Designing a nanobody against ribosomal protein bS6c

The target is bS6c, a protein of the small ribosomal subunit, from Prymnesiophyceae. The site is a largely hydrophobic patch of beta strands and nearby loops, including the target's C-terminal tail.

The target sequence is: MQEELKMYELVLFFKISLTEQELKTKIERYRDFLTGKGSQVMVKNNGKISIAYAIKNFDTAMYIQMIYLGNGQVIKQLDTELQRDESLLRFVTTKLLEQSVPEMFVKV

The starting nanobody, of 124 residues, is: EVQLVESGGGVVQPGRSLRLSCAASGFTLSENGVHWVRQAPGKGLEWIGYISSDGSALYNPSLKSLVTISRDDSTNTLYLQMNSLRAEDTAIYYCAKARGPGGILIYLGGEYYWGKGTLVTVSS

Predicted structure:
């Protein structure tokens, strides 16, 4: 019942072997996972990028960012889903705020 | 140089709707996200929401049902639609852009470019 919403950034690097439609389906799956848990989510598809350091012969990836409002339970559940996705080269979640969203700006 | 100019404020009756504008120059809304923030008399700053470069938005959960952020890329103008206005919505409304590279990422520390604000007074 009590929940403290915090802002997180999720960075996803997908294999470029995904077709445009497959990538769209993956993005929608994770976006819908988050919204289904009550999160507001922003998604940005940055497209194909070059990776400065190759990871097991992969020097390019499809770079997706999501910014969402959630809590620790949502992160744990999403992490479980992401770890099972063989099309992901890497994912990283970063907490953008230690405080709730309404306290983002300094009081005058 | 980056500039943000808010407009559309004024005196409005409770229950009415109002749309505020934020004219941006020195950067493009299609490549940069912008916040709406307000400050009621005697109160601190309150975050209203953020619109990213791709047009998606996040809202303060307490205001989500009352506000909508949109933009017009052809005029490089950001909008805040407010509905069912109440006396507690009386505030100076600002748009703000983080100093730094564009994109949908929100820079939450550091410096911001602010407009001068536009005053909304909700009074019968």
């Amino acid at each position: 019942m009590q929940e403290e919403l915090k802002m997180y950034e999720l960075v996803l690097f997908f294999k470029i072997s995904l077709t445009e439609q497959e990538l769209k389906t993956k993005i929608e799956r994770y976006r819908d996972f988050l919204t289904g848990k009550g999160s507001q989510v922003m998604v940005k598809n940055n497209g194909k990028i070059s990776i400065a350091y190759a990871i097991k012969n992969f020097d390019t990836a499809m770079y997706i960012q999501m910014i969402y409002l959630g809590n620790g339970q949502v992160i744990k559940q999403l992490d479980t889903e992401l770890q099972r996705d063989e099309s992901l080269l890497r994912f990283v979640t970063t907490k953008l705020l230690e405080q709730s969203v309404p306290e983002m700006f300094v009081k005058v | 140089e980056v500039q943000l100019v808010e407009s559309g404020g004024g005196v409005v009756q409770p229950g009415r709707s109002l749309r505020l504008s934020c004219a941006a120059s020195g950067f493009t809304l299609s490549e940069n996200g912008v916040h709406w923030v307000r400050q009621a008399p005697g109160k601190g700053l309150e975050w209203i929401g953020y619109i990213s470069s791709d047009g998606s938005a996040l809202y303060n959960p307490s205001l989500k049902s009352l506000v909508t952020i949109s933009r017009d890329d052809s005029t490089n103008t950001l909008y805040l639609q407010m509905n069912s206005l109440r006396a507690e919505d009386t505030a100076i409304y600002y748009c703000a852009k983080a100093r730094g590279p564009g994109g949908i990422l929100i820079y939450l520390g550091g410096e911001y470019y602010w407009g001068k604000g536009t005053l909304v007074t909700v009074s019968s």

Numbering is sequential along each chain and follows no antibody scheme. Initially, the binder's CDR2 lies against target Q40, V41 and M42, its CDR3 reaches across the strands, and several framework residues surround target F105. Each design is compared with its parent, the best design so far. All structures and outcomes here are computed predictions, and none has been tested experimentally.

Is I to F at position 104 predicted to improve on the starting nanobody? Yes, it is an improvement. In CDR3, the isoleucine rests against target K44, while the phenylalanine also reaches M42, V43, Q65 and I67. Binder S52 gains a contact with target M42 as well. The broad ring probably covers the strands more fully, and this design becomes the parent.

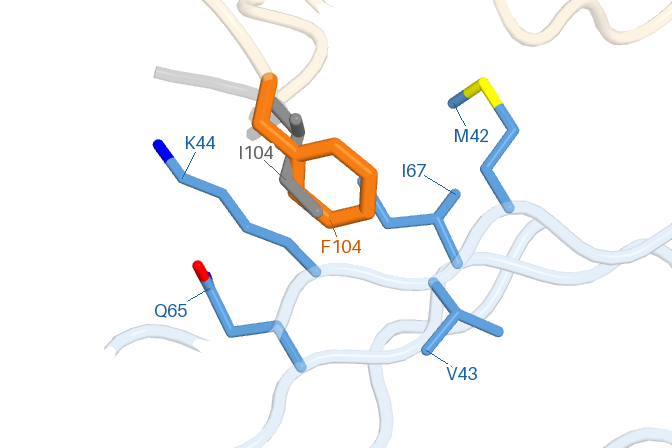
I to F at position 104, with the old side chain gray, the new one orange, and target M42, V43, K44, Q65 and I67 blue. Only one of the repeated predictions is pictured each time, with dashes for its possible hydrogen bonds; the text counts only contacts that most of the models share.

Does L to P at position 108 lose or gain predicted affinity? It loses a great deal. This CDR3 leucine nestles against target L96, L97 and M104, whereas proline makes no lasting contact. Binder L58, F104 and I106 also lose touch with target V41, Q65 and M42, respectively, suggesting that the disturbance spreads. The leucine stays.

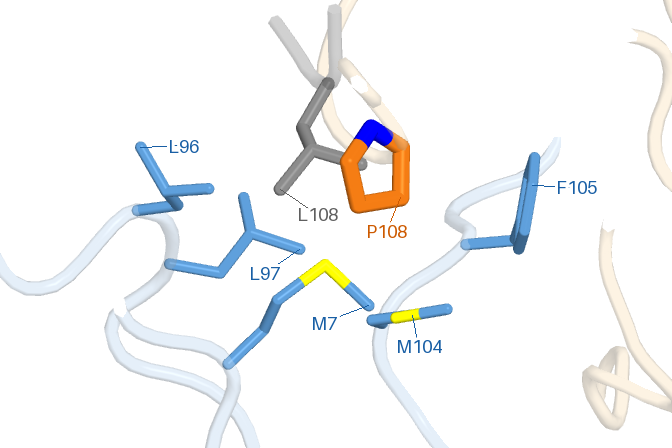
L to P at position 108, with target L96, L97 and M104.

Suppose I to P at position 106 were present. Would the predicted binding be poorer? Yes, far poorer. The CDR3 isoleucine lies against target M7, M42 and I67, and the proline design cannot be placed reliably on the target. Proline restricts the backbone, which may not suit the loop as it stands. The parent is kept.

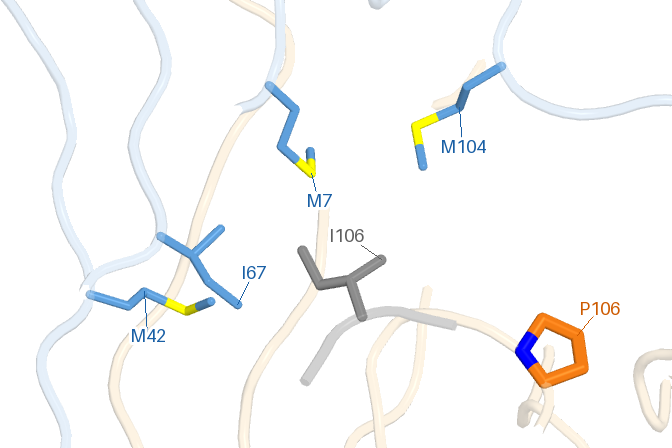
I to P at position 106, laid onto the parent's pose, with target M7, M42 and I67.

True or false: combining S to D at position 52, A to I at position 57 and I to L at position 106 is predicted to outperform the parent. False, it badly underperforms and is dropped. In the parent, CDR2 residue S52 touches target M42, binder A57 grazes Q40 and M42, and binder I106 meets M7, M42 and I67. The new design has no dependable binding geometry. A charge beside methionine could be costly, but no single substitution can be blamed.

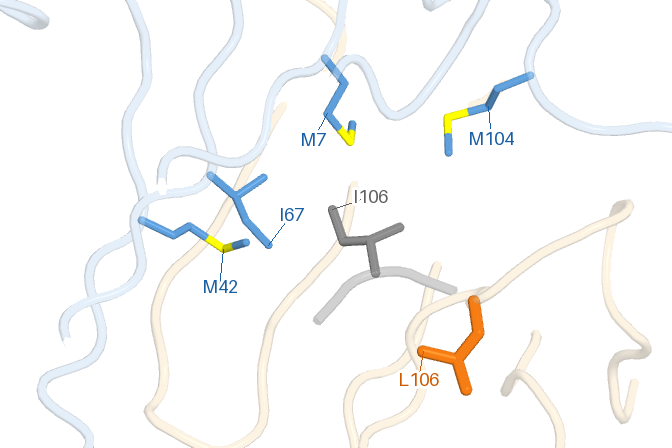
I to L at position 106, laid onto the parent's pose, with target M7, M42 and I67.

Can D to Y at position 54, F to E at position 104 and L to H at position 105 together out-bind the parent in the model? No, they fall far short, and the parent stays. Binder D54 in CDR2 only brushes target V43, but binder F104 spreads over the strands and L105 meets target E9 and I67. The new arrangement is uncertain. Making these hydrophobic CDR3 residues polar plausibly hurts, though the effects cannot be separated.

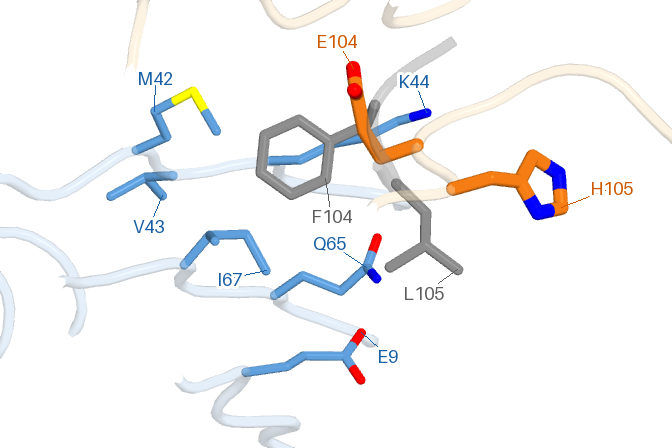
F to E at position 104 and L to H at position 105, with target E9, M42, K44 and I67.

Is Y to E at position 50 with S to D at position 56 a predicted improvement? No, it is a large step backward, and neither is kept. Both original CDR2 residues lean on target M42, and the acidic design finds no convincing placement. Carboxylates are costly to strip of water, so the pair probably makes a poor cover for methionine.

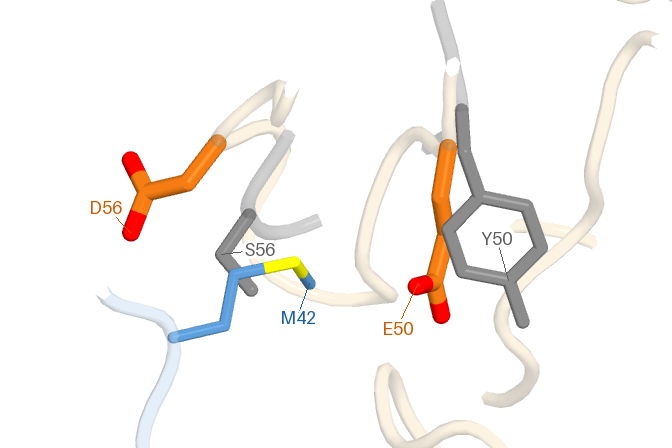
Y to E at position 50 and S to D at position 56, with target M42.

Does S to Q at position 56 lose or gain modelled affinity? It gains affinity. Glutamine keeps the serine's contact with target M42 and adds a hydrogen bond to the backbone of target V43. Its longer reach and terminal amide likely explain the gain. Q56 is carried forward.

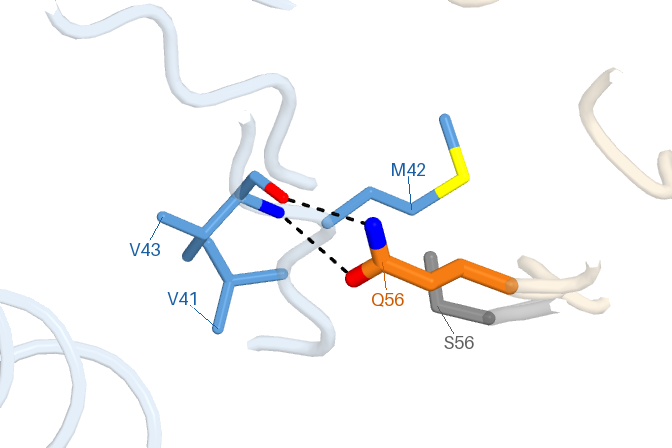
S to Q at position 56, with target V41, M42 and V43.

Suppose this new parent carried I to P at position 106. Would it be a poorer binder in the model? Yes, a much poorer one. The isoleucine here touches target M7 and M42, and proline again leaves the complex uncertain. Q56 evidently does not compensate for this lone substitution, which is set aside.

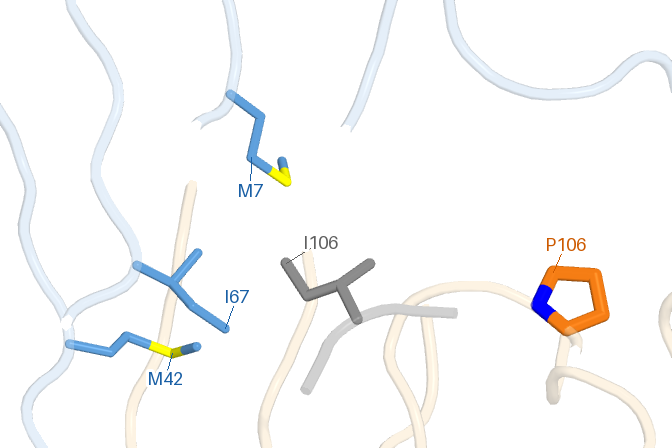
I to P at position 106, laid onto the parent's pose, with target M7, M42 and I67.

True or false: Q to Y at position 56 is expected to outperform the parent. False, it does far worse. Glutamine touches target M42 and hydrogen bonds to the V43 backbone, while the tyrosine design yields no trustworthy complex. A rigid ring may be unable to fit where the flexible amide does. Q56 remains.

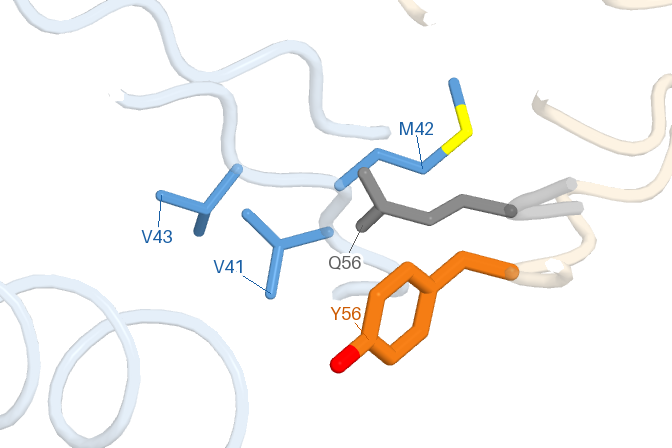
Q to Y at position 56, with target V41, M42 and V43.

Can G to N at position 102, L to V at position 105 and I to P at position 106 together out-bind the parent? Yes, they are predicted to, and all are carried forward. CDR3 position 102 has no stable target contact before or after. Binder V105 keeps target I67 and L96 but here loses E9. Binder P106 keeps target M7 and M42 and adds I67, while binder L58 gains target M7. Since proline alone fares badly, one or both companion substitutions probably let the loop accommodate it.

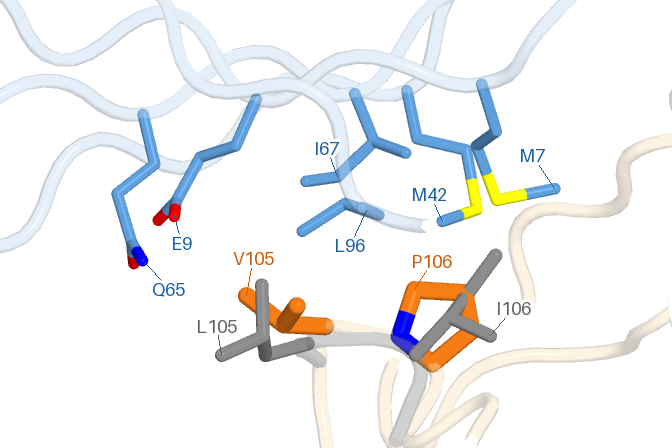
I to P at position 106 and L to V at position 105, with target M7, E9, M42, I67 and L96.

Is S to G at position 52 predicted to improve on the parent? No, the two are roughly equal. Glycine gives up the serine's contact with target M42, which suggests that this contact contributes little. The parent keeps S52.

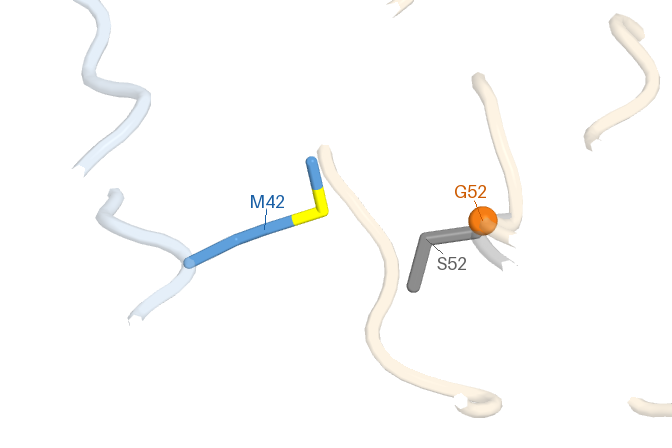
S to G at position 52, with target M42.

Does Y to F at position 50 with Y to R at position 107 lose or gain computed affinity? It gains affinity and becomes the parent. Binder F50 sits against target M42 as the tyrosine does, and CDR3 position 107 makes no persistent contact in either form. Removing a hydroxyl beside methionine may help, but the contacts neither explain the gain nor show which substitution supplies it.

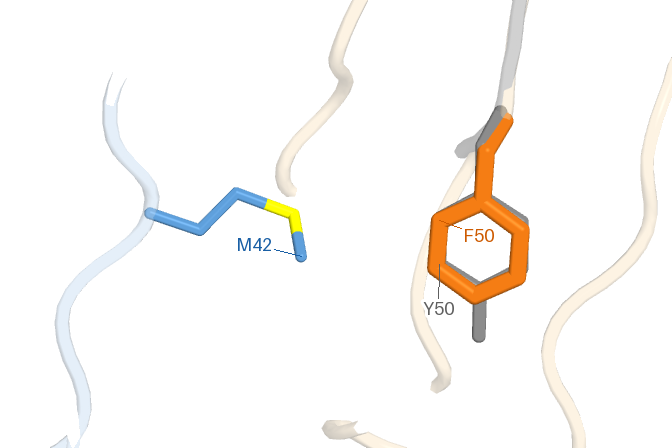
Y to F at position 50, with target M42.

Suppose A to L at position 57 and F to L at position 104 were present. Would predicted binding be poorer? Yes, far poorer, so the parent stays. Position 57 still only skims target Q40 and M42, while binder L104 keeps K44 but loses M42, V43, Q65 and I67. Binder W47 loses target M104 and F105, and binder S52 loses M42. Binder R99 now meets target V108, and binder Y112 forms backbone hydrogen bonds with target V106 and V108, but these do not compensate. Losing the ring is the likelier cause, though it is not isolated here.

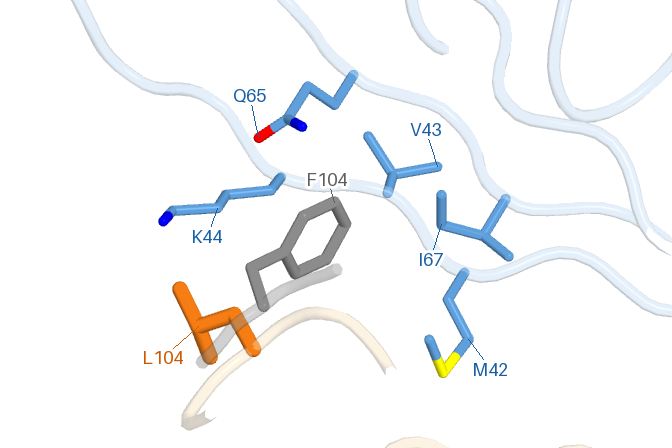
F to L at position 104, with target M42, V43, K44, Q65 and I67.

True or false: L to Y at position 58 is predicted to outperform the parent. False, it underperforms by a wide margin. This CDR2 leucine fits among target M7, Q40, V41 and M42, and with tyrosine no reliable complex emerges. The larger ring probably crowds a snug space. L58 is retained.

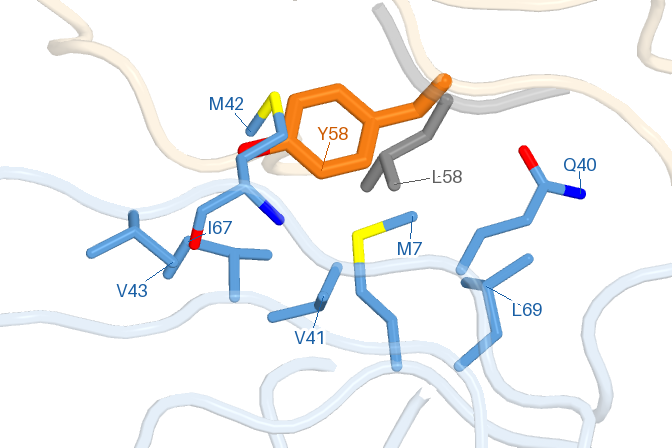
L to Y at position 58, laid onto the parent's pose, with target M7, Q40, V41 and M42.

Can the design with L to Y at position 108 out-bind the parent? No, it is predicted to fall short. The leucine touches target M7, L96, L97 and M104, while tyrosine holds only M7 and L97. A flat ring seems to match this hydrophobic patch less well, so leucine stays.

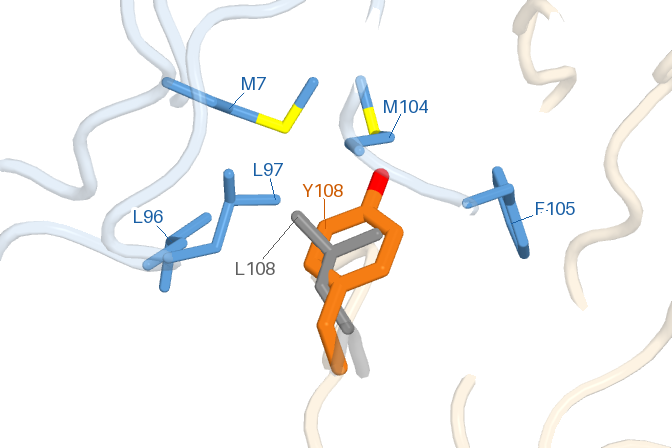
L to Y at position 108, with target M7, L96, L97 and M104.

Is S to F at position 52 a predicted improvement? No, it is a large step backward and is dropped. Serine sits against target M42, and the phenylalanine design cannot be positioned with any certainty. Given that glycine is tolerated, the likely problem is lack of room.

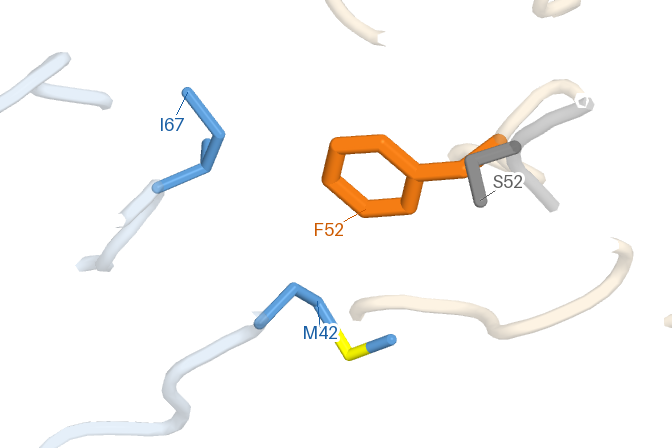
S to F at position 52, with target M42 and I67.

Does A to T at position 57 lose or gain predicted affinity? Neither, to any clear degree. Both residues make only glancing contact with target Q40 and M42, so this modest change probably alters little at the interface. The parent is unchanged.

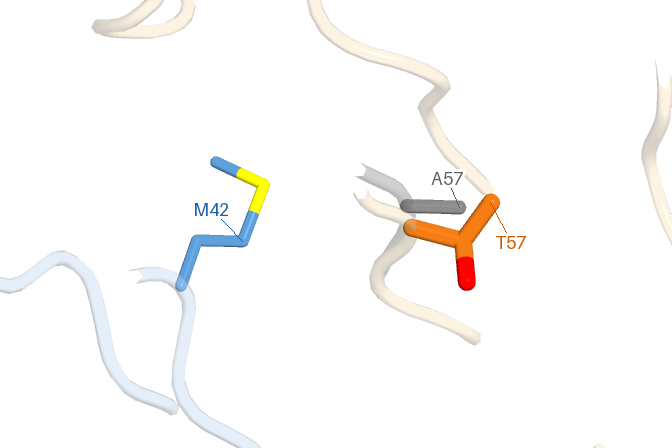
A to T at position 57, with target M42.

Suppose Y to V at position 59 and L to I at position 108 were present. Would modelled binding be poorer? Yes, and neither is kept. CDR2 position 59 retains its backbone hydrogen bond to target Q40. Binder I108 holds target M7, L97 and M104 but loses L96, while binder L58 and P106 pick up target L69 and M42, respectively. Every replacement tried at position 108 loses L96, hinting that this contact matters, though the valine may share responsibility.

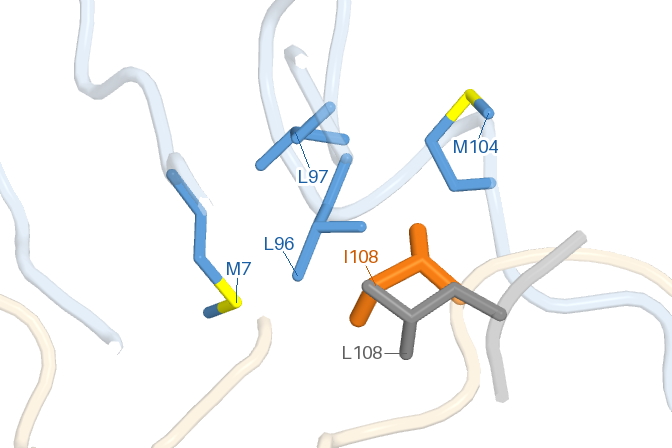
L to I at position 108, with target M7, L96, L97 and M104.

The best design overall is therefore the parent carrying F50, Q56, N102, F104, V105, P106 and R107. It is predicted to bind far better than the starting nanobody, and its interface is modelled with confidence.

Its sequence is: EVQLVESGGGVVQPGRSLRLSCAASGFTLSENGVHWVRQAPGKGLEWIGFISSDGQALYNPSLKSLVTISRDDSTNTLYLQMNSLRAEDTAIYYCAKARGPNGFVPRLGGEYYWGKGTLVTVSS

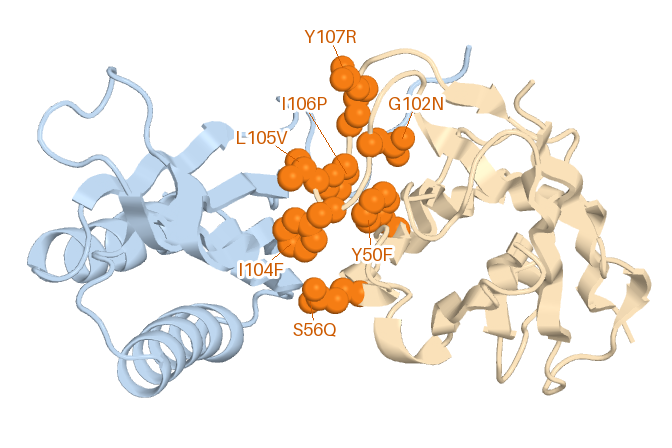
The final complex, with the target pale blue, the binder pale orange, and side chains that differ from the start as orange spheres.

What does this target want from a binder? The predictions favor a closely fitted hydrophobic cover over target M7, M42 and I67. In the binder's CDR3, that means a phenylalanine ring at position 104 across the strands and leucine at 108 against target L96, L97 and M104. Proline at 106 is favored only in the company of N102 and V105. In CDR2, they favor an aromatic residue at 50, a small one at 52, leucine at 58, and glutamine at 56 to reach the backbone of target V43. Binder H35, V37, L45, W47, Y112 and W114 enclose target F105, although alternatives there are untested.

The predictions argue against bulky rings at binder positions 52, 56 and 58, proline or tyrosine at 108, and proline introduced alone at 106. Acidic residues around target M42 also look unfavorable, though that evidence comes only from combined substitutions.